# Shaping a nanobody against a ferric siderophore reductase domain protein

The binder covers a mostly helical surface of its target, a ferric siderophore reductase C-terminal domain-containing protein from Bacillaceae. The patch spans one helix, the loop leading into it, and a second helix-and-loop segment. The binder is a 116-residue nanobody (VHH).

Target sequence: MPAELDLIWKDFLDHMSSASVLSSIRKAVITGIPFLYITENSSSSKELLRSLIDQAAKKAMLHKKVTYKSVFVRNDGPLWVYRHRFYVPQEKMFCCGNLCTDCILKNK

Starting nanobody: EVKLVESGGGLVQPGGSLRLSCAASGSIGSDNFKGWYRQTPGKQRDLVADISGEGNTSYGDSVKGRFTISRDNTKNTVYLQMNSLKPEDTAVYYCYGLGDDLKLYWGQGTQVTVSS

The predicted pose of the binder on its target:
Amino acid sequence: MPAELDLIWKDFLDHMSSASVLSSIRKAVITGIPFLYITENSSSSKELLRSLIDQAAKKAMLHKKVTYKSVFVRNDGPLWVYRHRFYVPQEKMFCCGNLCTDCILKNK
Amino acid sequence: EVKLVESGGGLVQPGGSLRLSCAASGSIGSDNFKGWYRQTPGKQRDLVADISGEGNTSYGDSVKGRFTISRDNTKNTVYLQMNSLKPEDTAVYYCYGLGDDLKLYWGQGTQVTVSS
Repeated sequence: MPAELDLIWKDFLDHMSSASVLSSIRKAVITGIPFLYITENSSSSKELLRSLIDQAAKKAMLHKKVTYKSVFVRNDGPLWVYRHRFYVPQEKMFCCGNLCTDCILKNK
Repeated sequence: EVKLVESGGGLVQPGGSLRLSCAASGSIGSDNFKGWYRQTPGKQRDLVADISGEGNTSYGDSVKGRFTISRDNTKNTVYLQMNSLKPEDTAVYYCYGLGDDLKLYWGQGTQVTVSS
């Protein structure tokens, strides 16, 4: 349940942190929505950063029954902000009475 | 073991055209992000064009409308069609690509010279 998504998140952030094009990355959860705050080294592009996010996410999800979605939010100088979330398939999700940050029922 | 090999550079007159090619190999997969930067002596390196595995493209402001990036995944190759060339386009053009290891790799560069 939440522990599986936490491991996927950890693996994902570890892959992203290994990329030489970034000086830093962190996850922030704002009103239950996870965001990526990415500080680039110079010369990055929107397509490069999106491709990096996509490749790192796929590595983190390998052999796991999850999906993801990433949405560009803004770029402020070297700072890039994406909304990024991993999803568990609907048949695995149920209402447990705990409105978890990553609960897909909360967002539908 | 990772290689990016550029070709197609040369001398061309203003208003002319060139097509650059970049063949990638090693841990840069055919669906991986690739692009072109250029270096002019005494200036900062410029983003020229790049393309994602899904075919999404971006261009530097100075080349929009004149240059077109494309890819052939069966050959793990990216192309840069350069039209309406200007003396300001004179530079060494570098191919670069995102590896499966999430590192960027660059080729050795190919010289493009636009002069009358």

All structures and binding effects here, however plausible, are computed rather than measured. Residues are numbered sequentially along each chain, without an antibody numbering scheme. Mutations are always in the binder, and each round is compared with the parent, the best design so far.

## Round 1: S52Y/G99V

Is S52Y/G99V predicted to retain less affinity than the parent?

Result: Yes, far less.

In the parent, S52 in CDR2 grazes target E47 and S51, while the backbone of G99 in CDR3 hydrogen-bonds to target Q55. The variant cannot be placed reliably on the target. Branched valine may strain the loop, or tyrosine may fit poorly, but the pair cannot be separated.

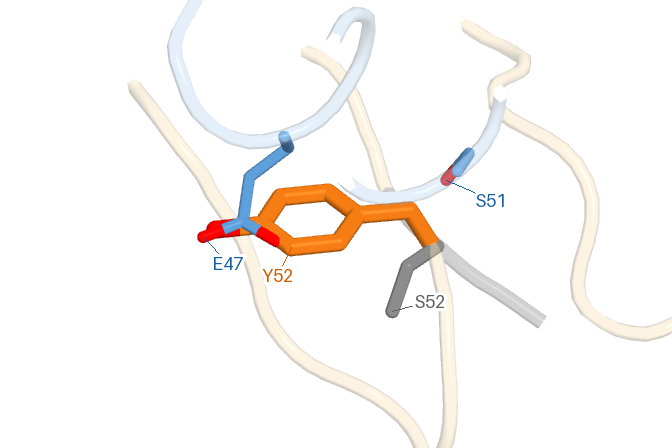
S52Y, laid onto the parent's pose near target E47 and S51, with the old side chain gray, the new one orange and target residues blue. Only one of the repeated predictions is pictured each time, with dashes for its possible hydrogen bonds; the discussion ignores those that don't recur across predictions.

## Round 2: D100N/K103R

Would D100N/K103R tighten or loosen the modelled grip on the target?

Result: Neither, likely.

Both sites lie in CDR3. N100 brushes target Q55 and K59 as aspartate does, so the negative charge seems dispensable. K103 only skims target S20, and arginine finds no lasting partner.

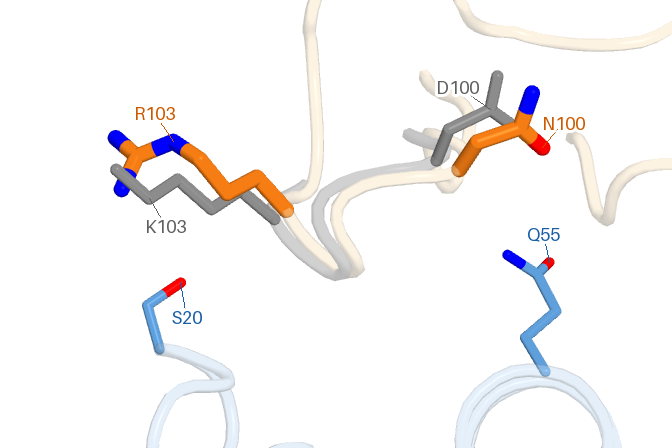
D100N and K103R with target S20 and Q55.

## Round 3: T57Y

What does T57Y do to the binder's predicted affinity?

Result: Nothing meaningful; it holds steady.

Threonine and tyrosine at this CDR2 position both just reach target E47, so the ring adds no useful contact. Framework Y37 stops resting against target S43, at no evident cost.

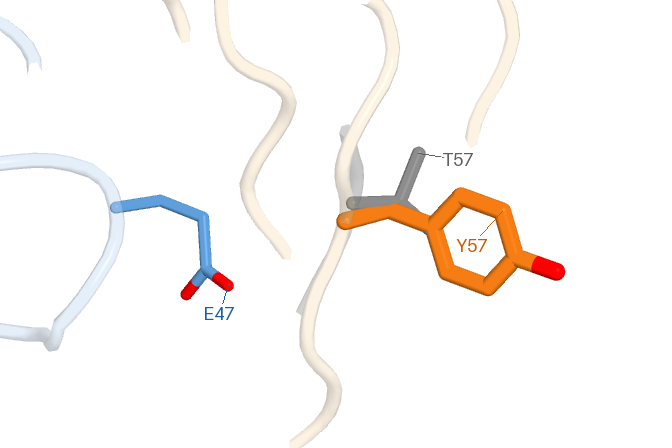
T57Y beside target E47.

## Round 4: K103Q

Is K103Q expected to retain less affinity than the parent?

Result: No, it holds more, and becomes the new parent.

Where lysine hardly meets target S20, glutamine hydrogen-bonds to that serine and to the backbone of target S18 and S20. Its amide can both donate and accept hydrogen bonds, which probably suits the exposed backbone where this helix gives way to a loop. The gain comes even though binder Y37 loses its hydrogen bond and packing with target S43.

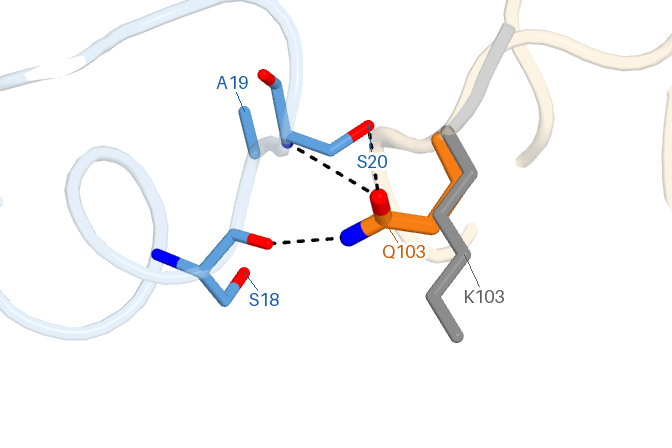
K103Q with target S18, A19 and S20.

## Round 5: S52G/L104W

Would S52G/L104W tighten or loosen the predicted grip?

Result: Loosen it, by a wide margin.

G52 stays as marginal as serine, and W104 in CDR3 meets target V21 and L48 as leucine does. Binder Y37 regains its bond to the target S43 backbone, but CDR3 suffers: L98 loses target S51, L102 loses target L52, and Q103 loses its bond to the target S20 backbone. The bulky tryptophan may displace its neighbours, though glycine could also contribute by making CDR2 floppier.

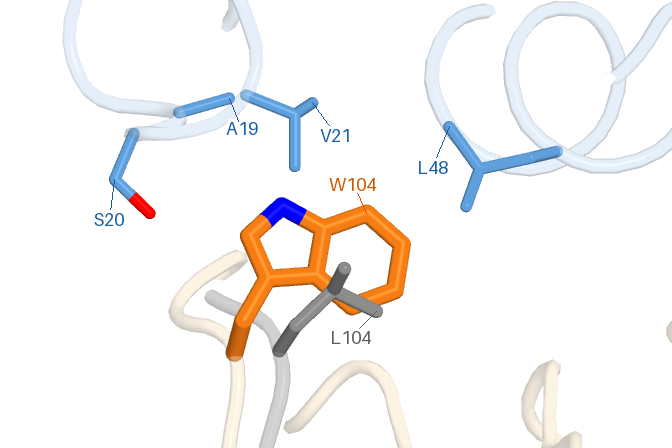
L104W with target A19, S20, V21 and L48.

## Round 6: F33L/Y96S

What does F33L/Y96S do to computed affinity?

Result: Raises it. Both mutations join K103Q in the new parent.

L33 in CDR1 lies against target E47, L48 and S51, just as phenylalanine does. Position 96 in CDR3 has no persistent target contact before or after. The difference appears in the framework, where Y37 again packs and hydrogen-bonds with target S43, and the backbone of binder L47 bonds to that serine too. Smaller side chains may let the framework settle closer, but neither mutation can be credited alone.

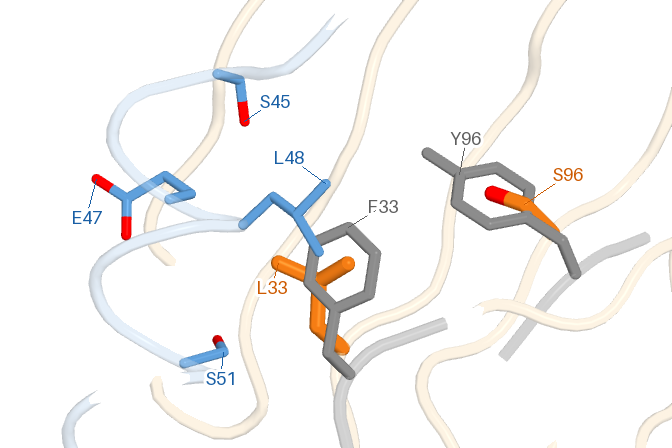
F33L and Y96S with target S45, E47, L48 and S51.

## Round 7: N56D

Is N56D predicted to retain less affinity than the parent?

Result: No, about the same.

N56 in CDR2 rests against target E47. Aspartate keeps that contact while bringing two negative charges together. Any repulsion seems mild, perhaps because water screens it.

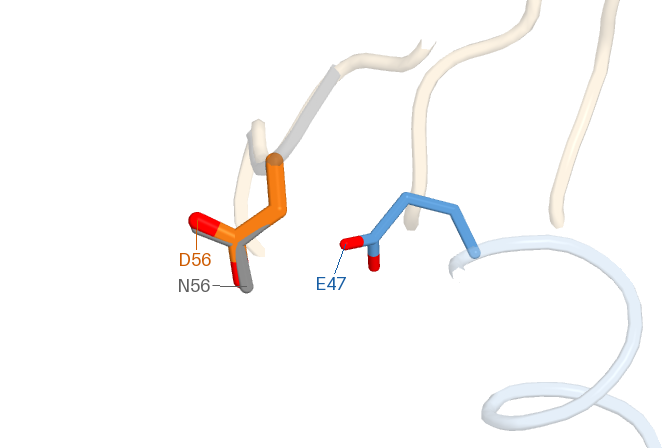
N56D beside target E47.

## Round 8: N56G

Would N56G tighten or loosen the modelled grip?

Result: Probably neither.

Removing the side chain leaves only a faint contact with target E47, which suggests that asparagine's packing contributes little.

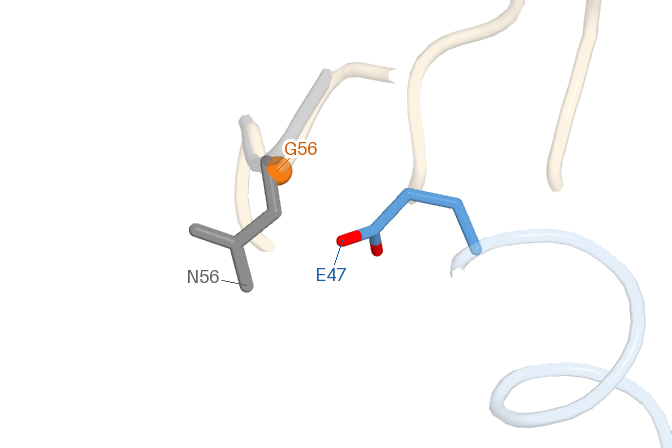
N56G beside target E47.

## Round 9: N56R/S58D

What does N56R/S58D do to predicted affinity?

Result: Leaves it essentially unchanged.

R56 keeps the packing with target E47 and adds a salt bridge, but also approaches positive target R50. Nearby in CDR2, S58 only skirts target S45, K46 and E47. Aspartate there fits against S45 and E47 and hydrogen-bonds to S45 and the backbone of K46 and E47, while nearing E47's negative charge. Repulsion and the cost of shedding water may offset the new bonds.

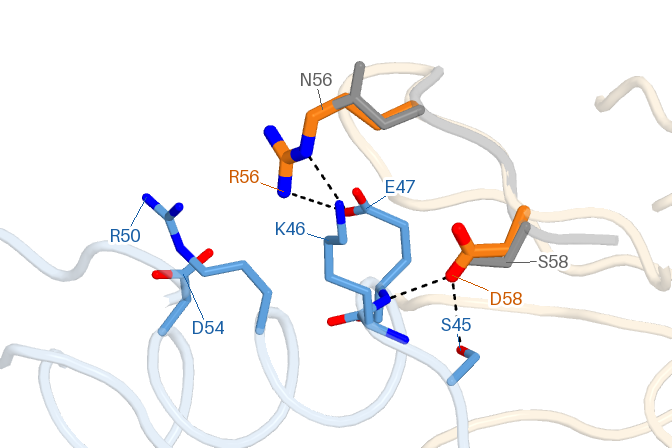
S58D and N56R with target S45, K46, E47, R50 and D54.

## Round 10: T57N/G99A

Is T57N/G99A expected to retain less affinity than the parent?

Result: No, it retains much the same.

N57 remains at the fringe of target E47, and A99 preserves the backbone hydrogen bond to target Q55. Glycine is therefore not essential here, and a methyl group appears to fit.

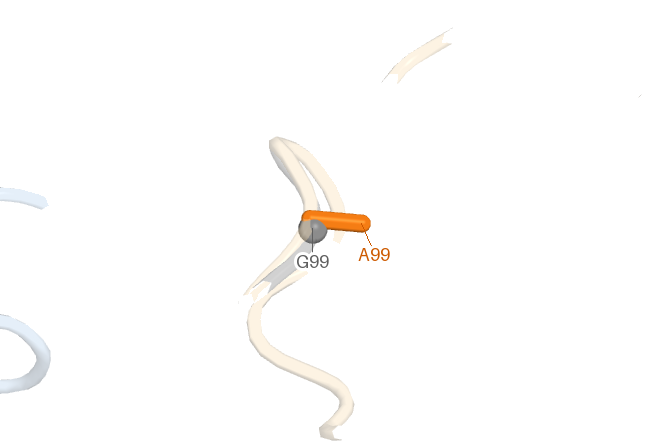
G99A, with no target residue near enough to be drawn.

## Round 11: D100A/L102M

Would D100A/L102M tighten or loosen the computed grip?

Result: Neither, it seems.

In this parent, D100 hydrogen-bonds to target K59 through its own backbone, and alanine does likewise. L102 in CDR3 nestles among target H15, L52, Q55, A56 and K59. Flexible, nonpolar methionine keeps these contacts and reaches target M16, while binder L98 loses target Q55, perhaps an even trade.

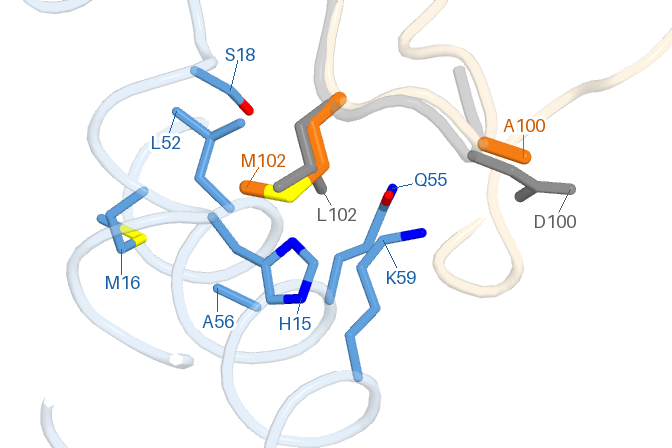
L102M and D100A with target H15, M16, S18, L52, Q55, A56 and K59.

## Round 12: L102Y

What does L102Y do to modelled affinity?

Result: Nothing of note.

Tyrosine keeps target H15, L52, Q55 and A56 and exchanges K59 for A19. Binder D100 also loses its backbone bond to target K59. The site apparently has room for a ring without rewarding it.

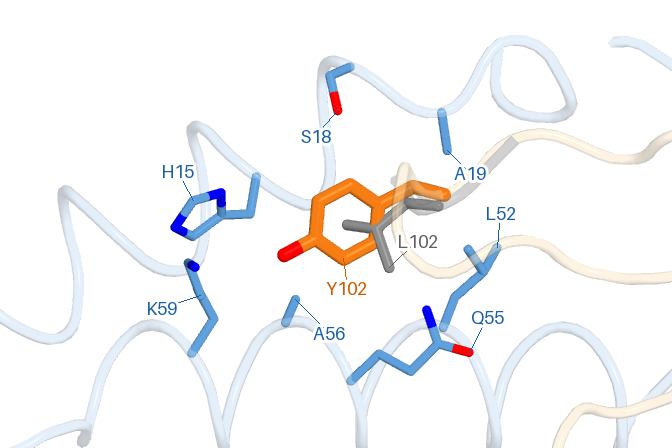
L102Y with target H15, S18, A19, L52, Q55, A56 and K59.

## Round 13: N56H/Q103S

Is N56H/Q103S predicted to retain less affinity than the parent?

Result: Yes, it retains less.

H56 lies against target E47 as asparagine does. S103 gives up glutamine's hydrogen bonds to target S18 and S20, and binder Y37 no longer rests on target S43. Serine may be too short to bridge the gap, although this pair alone cannot establish the cause.

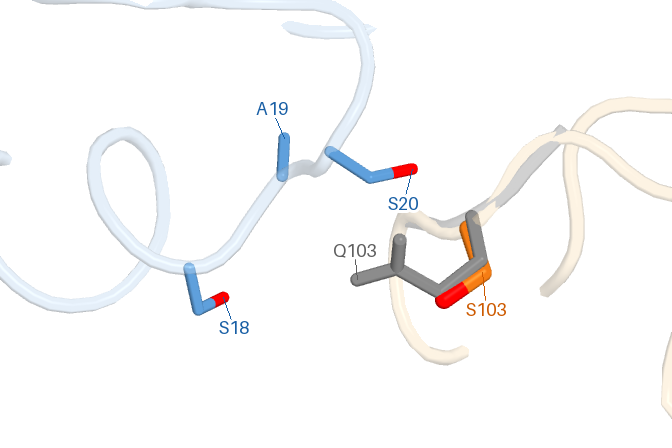
Q103S with target S18, A19 and S20.

## Round 14: L33P

Would L33P tighten or loosen the predicted grip?

Result: Loosen it greatly.

Proline keeps target S51 but loses E47 and L48. The damage spreads: binder L47 loses its backbone bond to target S43, and binder L98 and G99 both let go of target Q55. Proline has little reach and no backbone NH, so it probably leaves a gap and distorts CDR1.

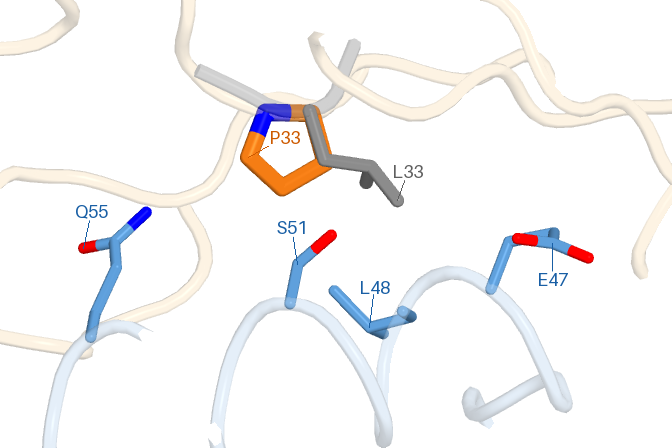
L33P with target E47, L48, S51 and Q55.

## Round 15: S52R/D100Y

What does S52R/D100Y do to computed affinity?

Result: Nothing appreciable.

Unlike the lightly engaged serine, R52 lies along target E47 and R50 and forms salt bridges with target E47 and D54. Against this, it brings its positive charge near R50, while Y100 loses the backbone bond to target K59 and only brushes Q55 and K59. These effects may cancel, or each may be small.

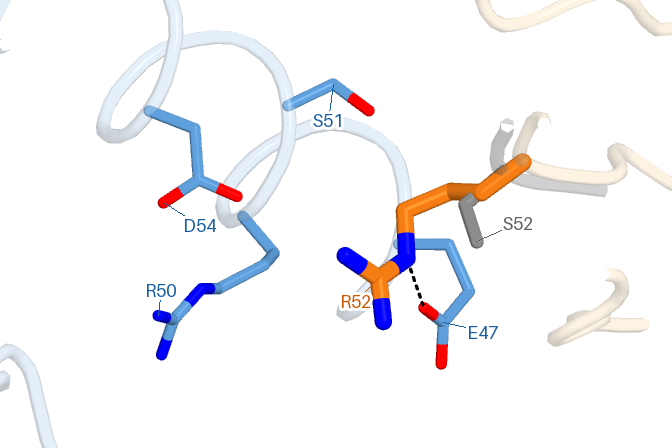
S52R with target E47, R50, S51 and D54.

## Round 16: N56Y/L98Q

Is N56Y/L98Q expected to retain less affinity than the parent?

Result: Yes, much less.

No dependable bound arrangement emerges. In the parent, N56 meets target E47, while L98 in CDR3 sits against target L48, S51, L52 and Q55. Since position 56 accepts varied side chains, the likelier cause is polar glutamine facing the target's leucines, though neither mutation is tested alone.

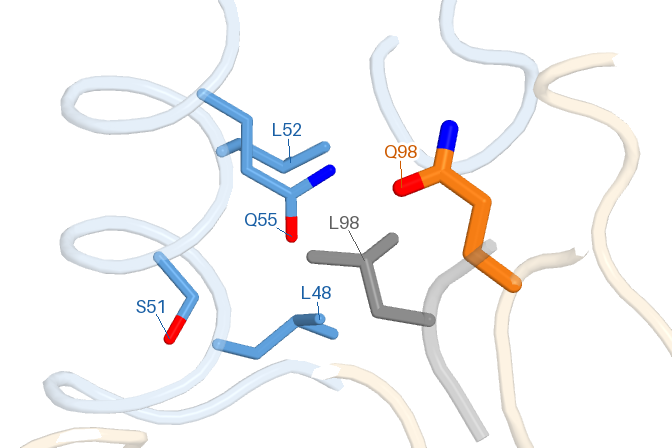
L98Q, laid onto the parent's pose, with target L48, S51, L52 and Q55.

## Round 17: N56H

Would N56H tighten or loosen the modelled grip?

Result: Neither, likely.

Histidine preserves asparagine's contact with target E47. Because it is tolerated alone, the loss in round 13 points to Q103S.

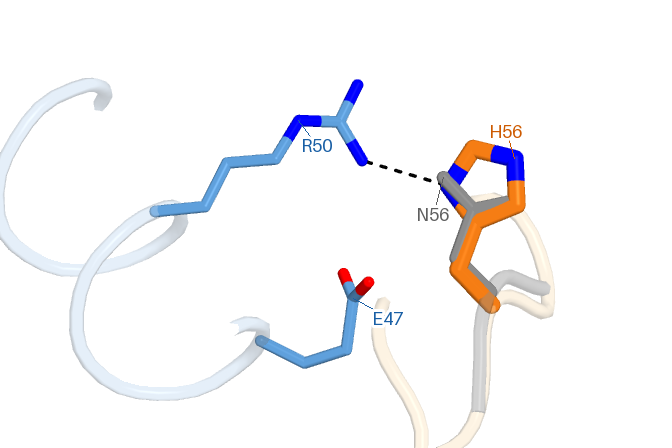
N56H with target E47 and R50.

## The final design

The best design is the round 6 variant, carrying F33L/Y96S/K103Q. It is predicted to bind far better than the starting nanobody, and its interface is modelled with confidence.

Final sequence: EVKLVESGGGLVQPGGSLRLSCAASGSIGSDNLKGWYRQTPGKQRDLVADISGEGNTSYGDSVKGRFTISRDNTKNTVYLQMNSLKPEDTAVYYCSGLGDDLQLYWGQGTQVTVSS

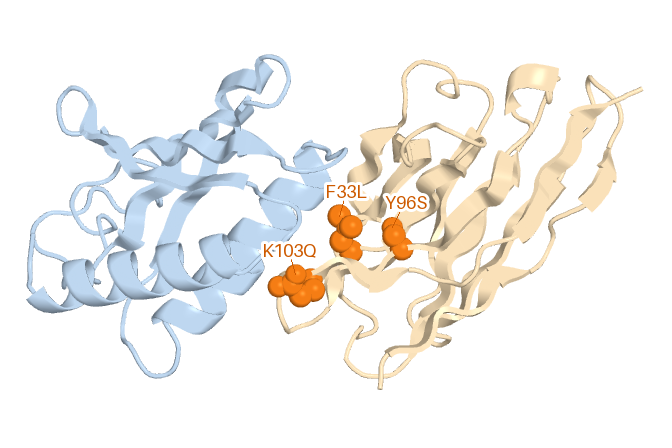
The final complex, with the target pale blue, the binder pale orange and the side chains that differ from the start as orange spheres.

## What this target wants from a binder

The predictions favor a nonpolar centre. Binder L33, L98, L102 and L104 together cover target V21, L48, L52, A56 and their neighbours. Leucine suits all of these positions, and 102 also accepts methionine or tyrosine. Leucine at 33 is favored together with serine at 96.

Around that centre, the predictions favor hydrogen bonds. The clearest preference is glutamine at binder 103, reaching target S18 and S20, where lysine, arginine and serine find no firm hold. Binder Y37 and the L47 backbone engage target S43, and binder D50 bonds to target S45. The backbones of binder 99 and 100 meet target Q55 and K59, with glycine or alanine fitting at 99 and little side-chain preference at 100.

Avoid proline at 33 and shortening Q103. Treat glutamine at 98, tryptophan at 104, valine at 99, and tyrosine or glycine at 52 with caution, since each appears only in a pair with sharply weaker predicted binding. Binder positions 56 to 58 are tolerant, but the salt bridges and hydrogen bonds added from CDR2 around target E47 bring no predicted gain.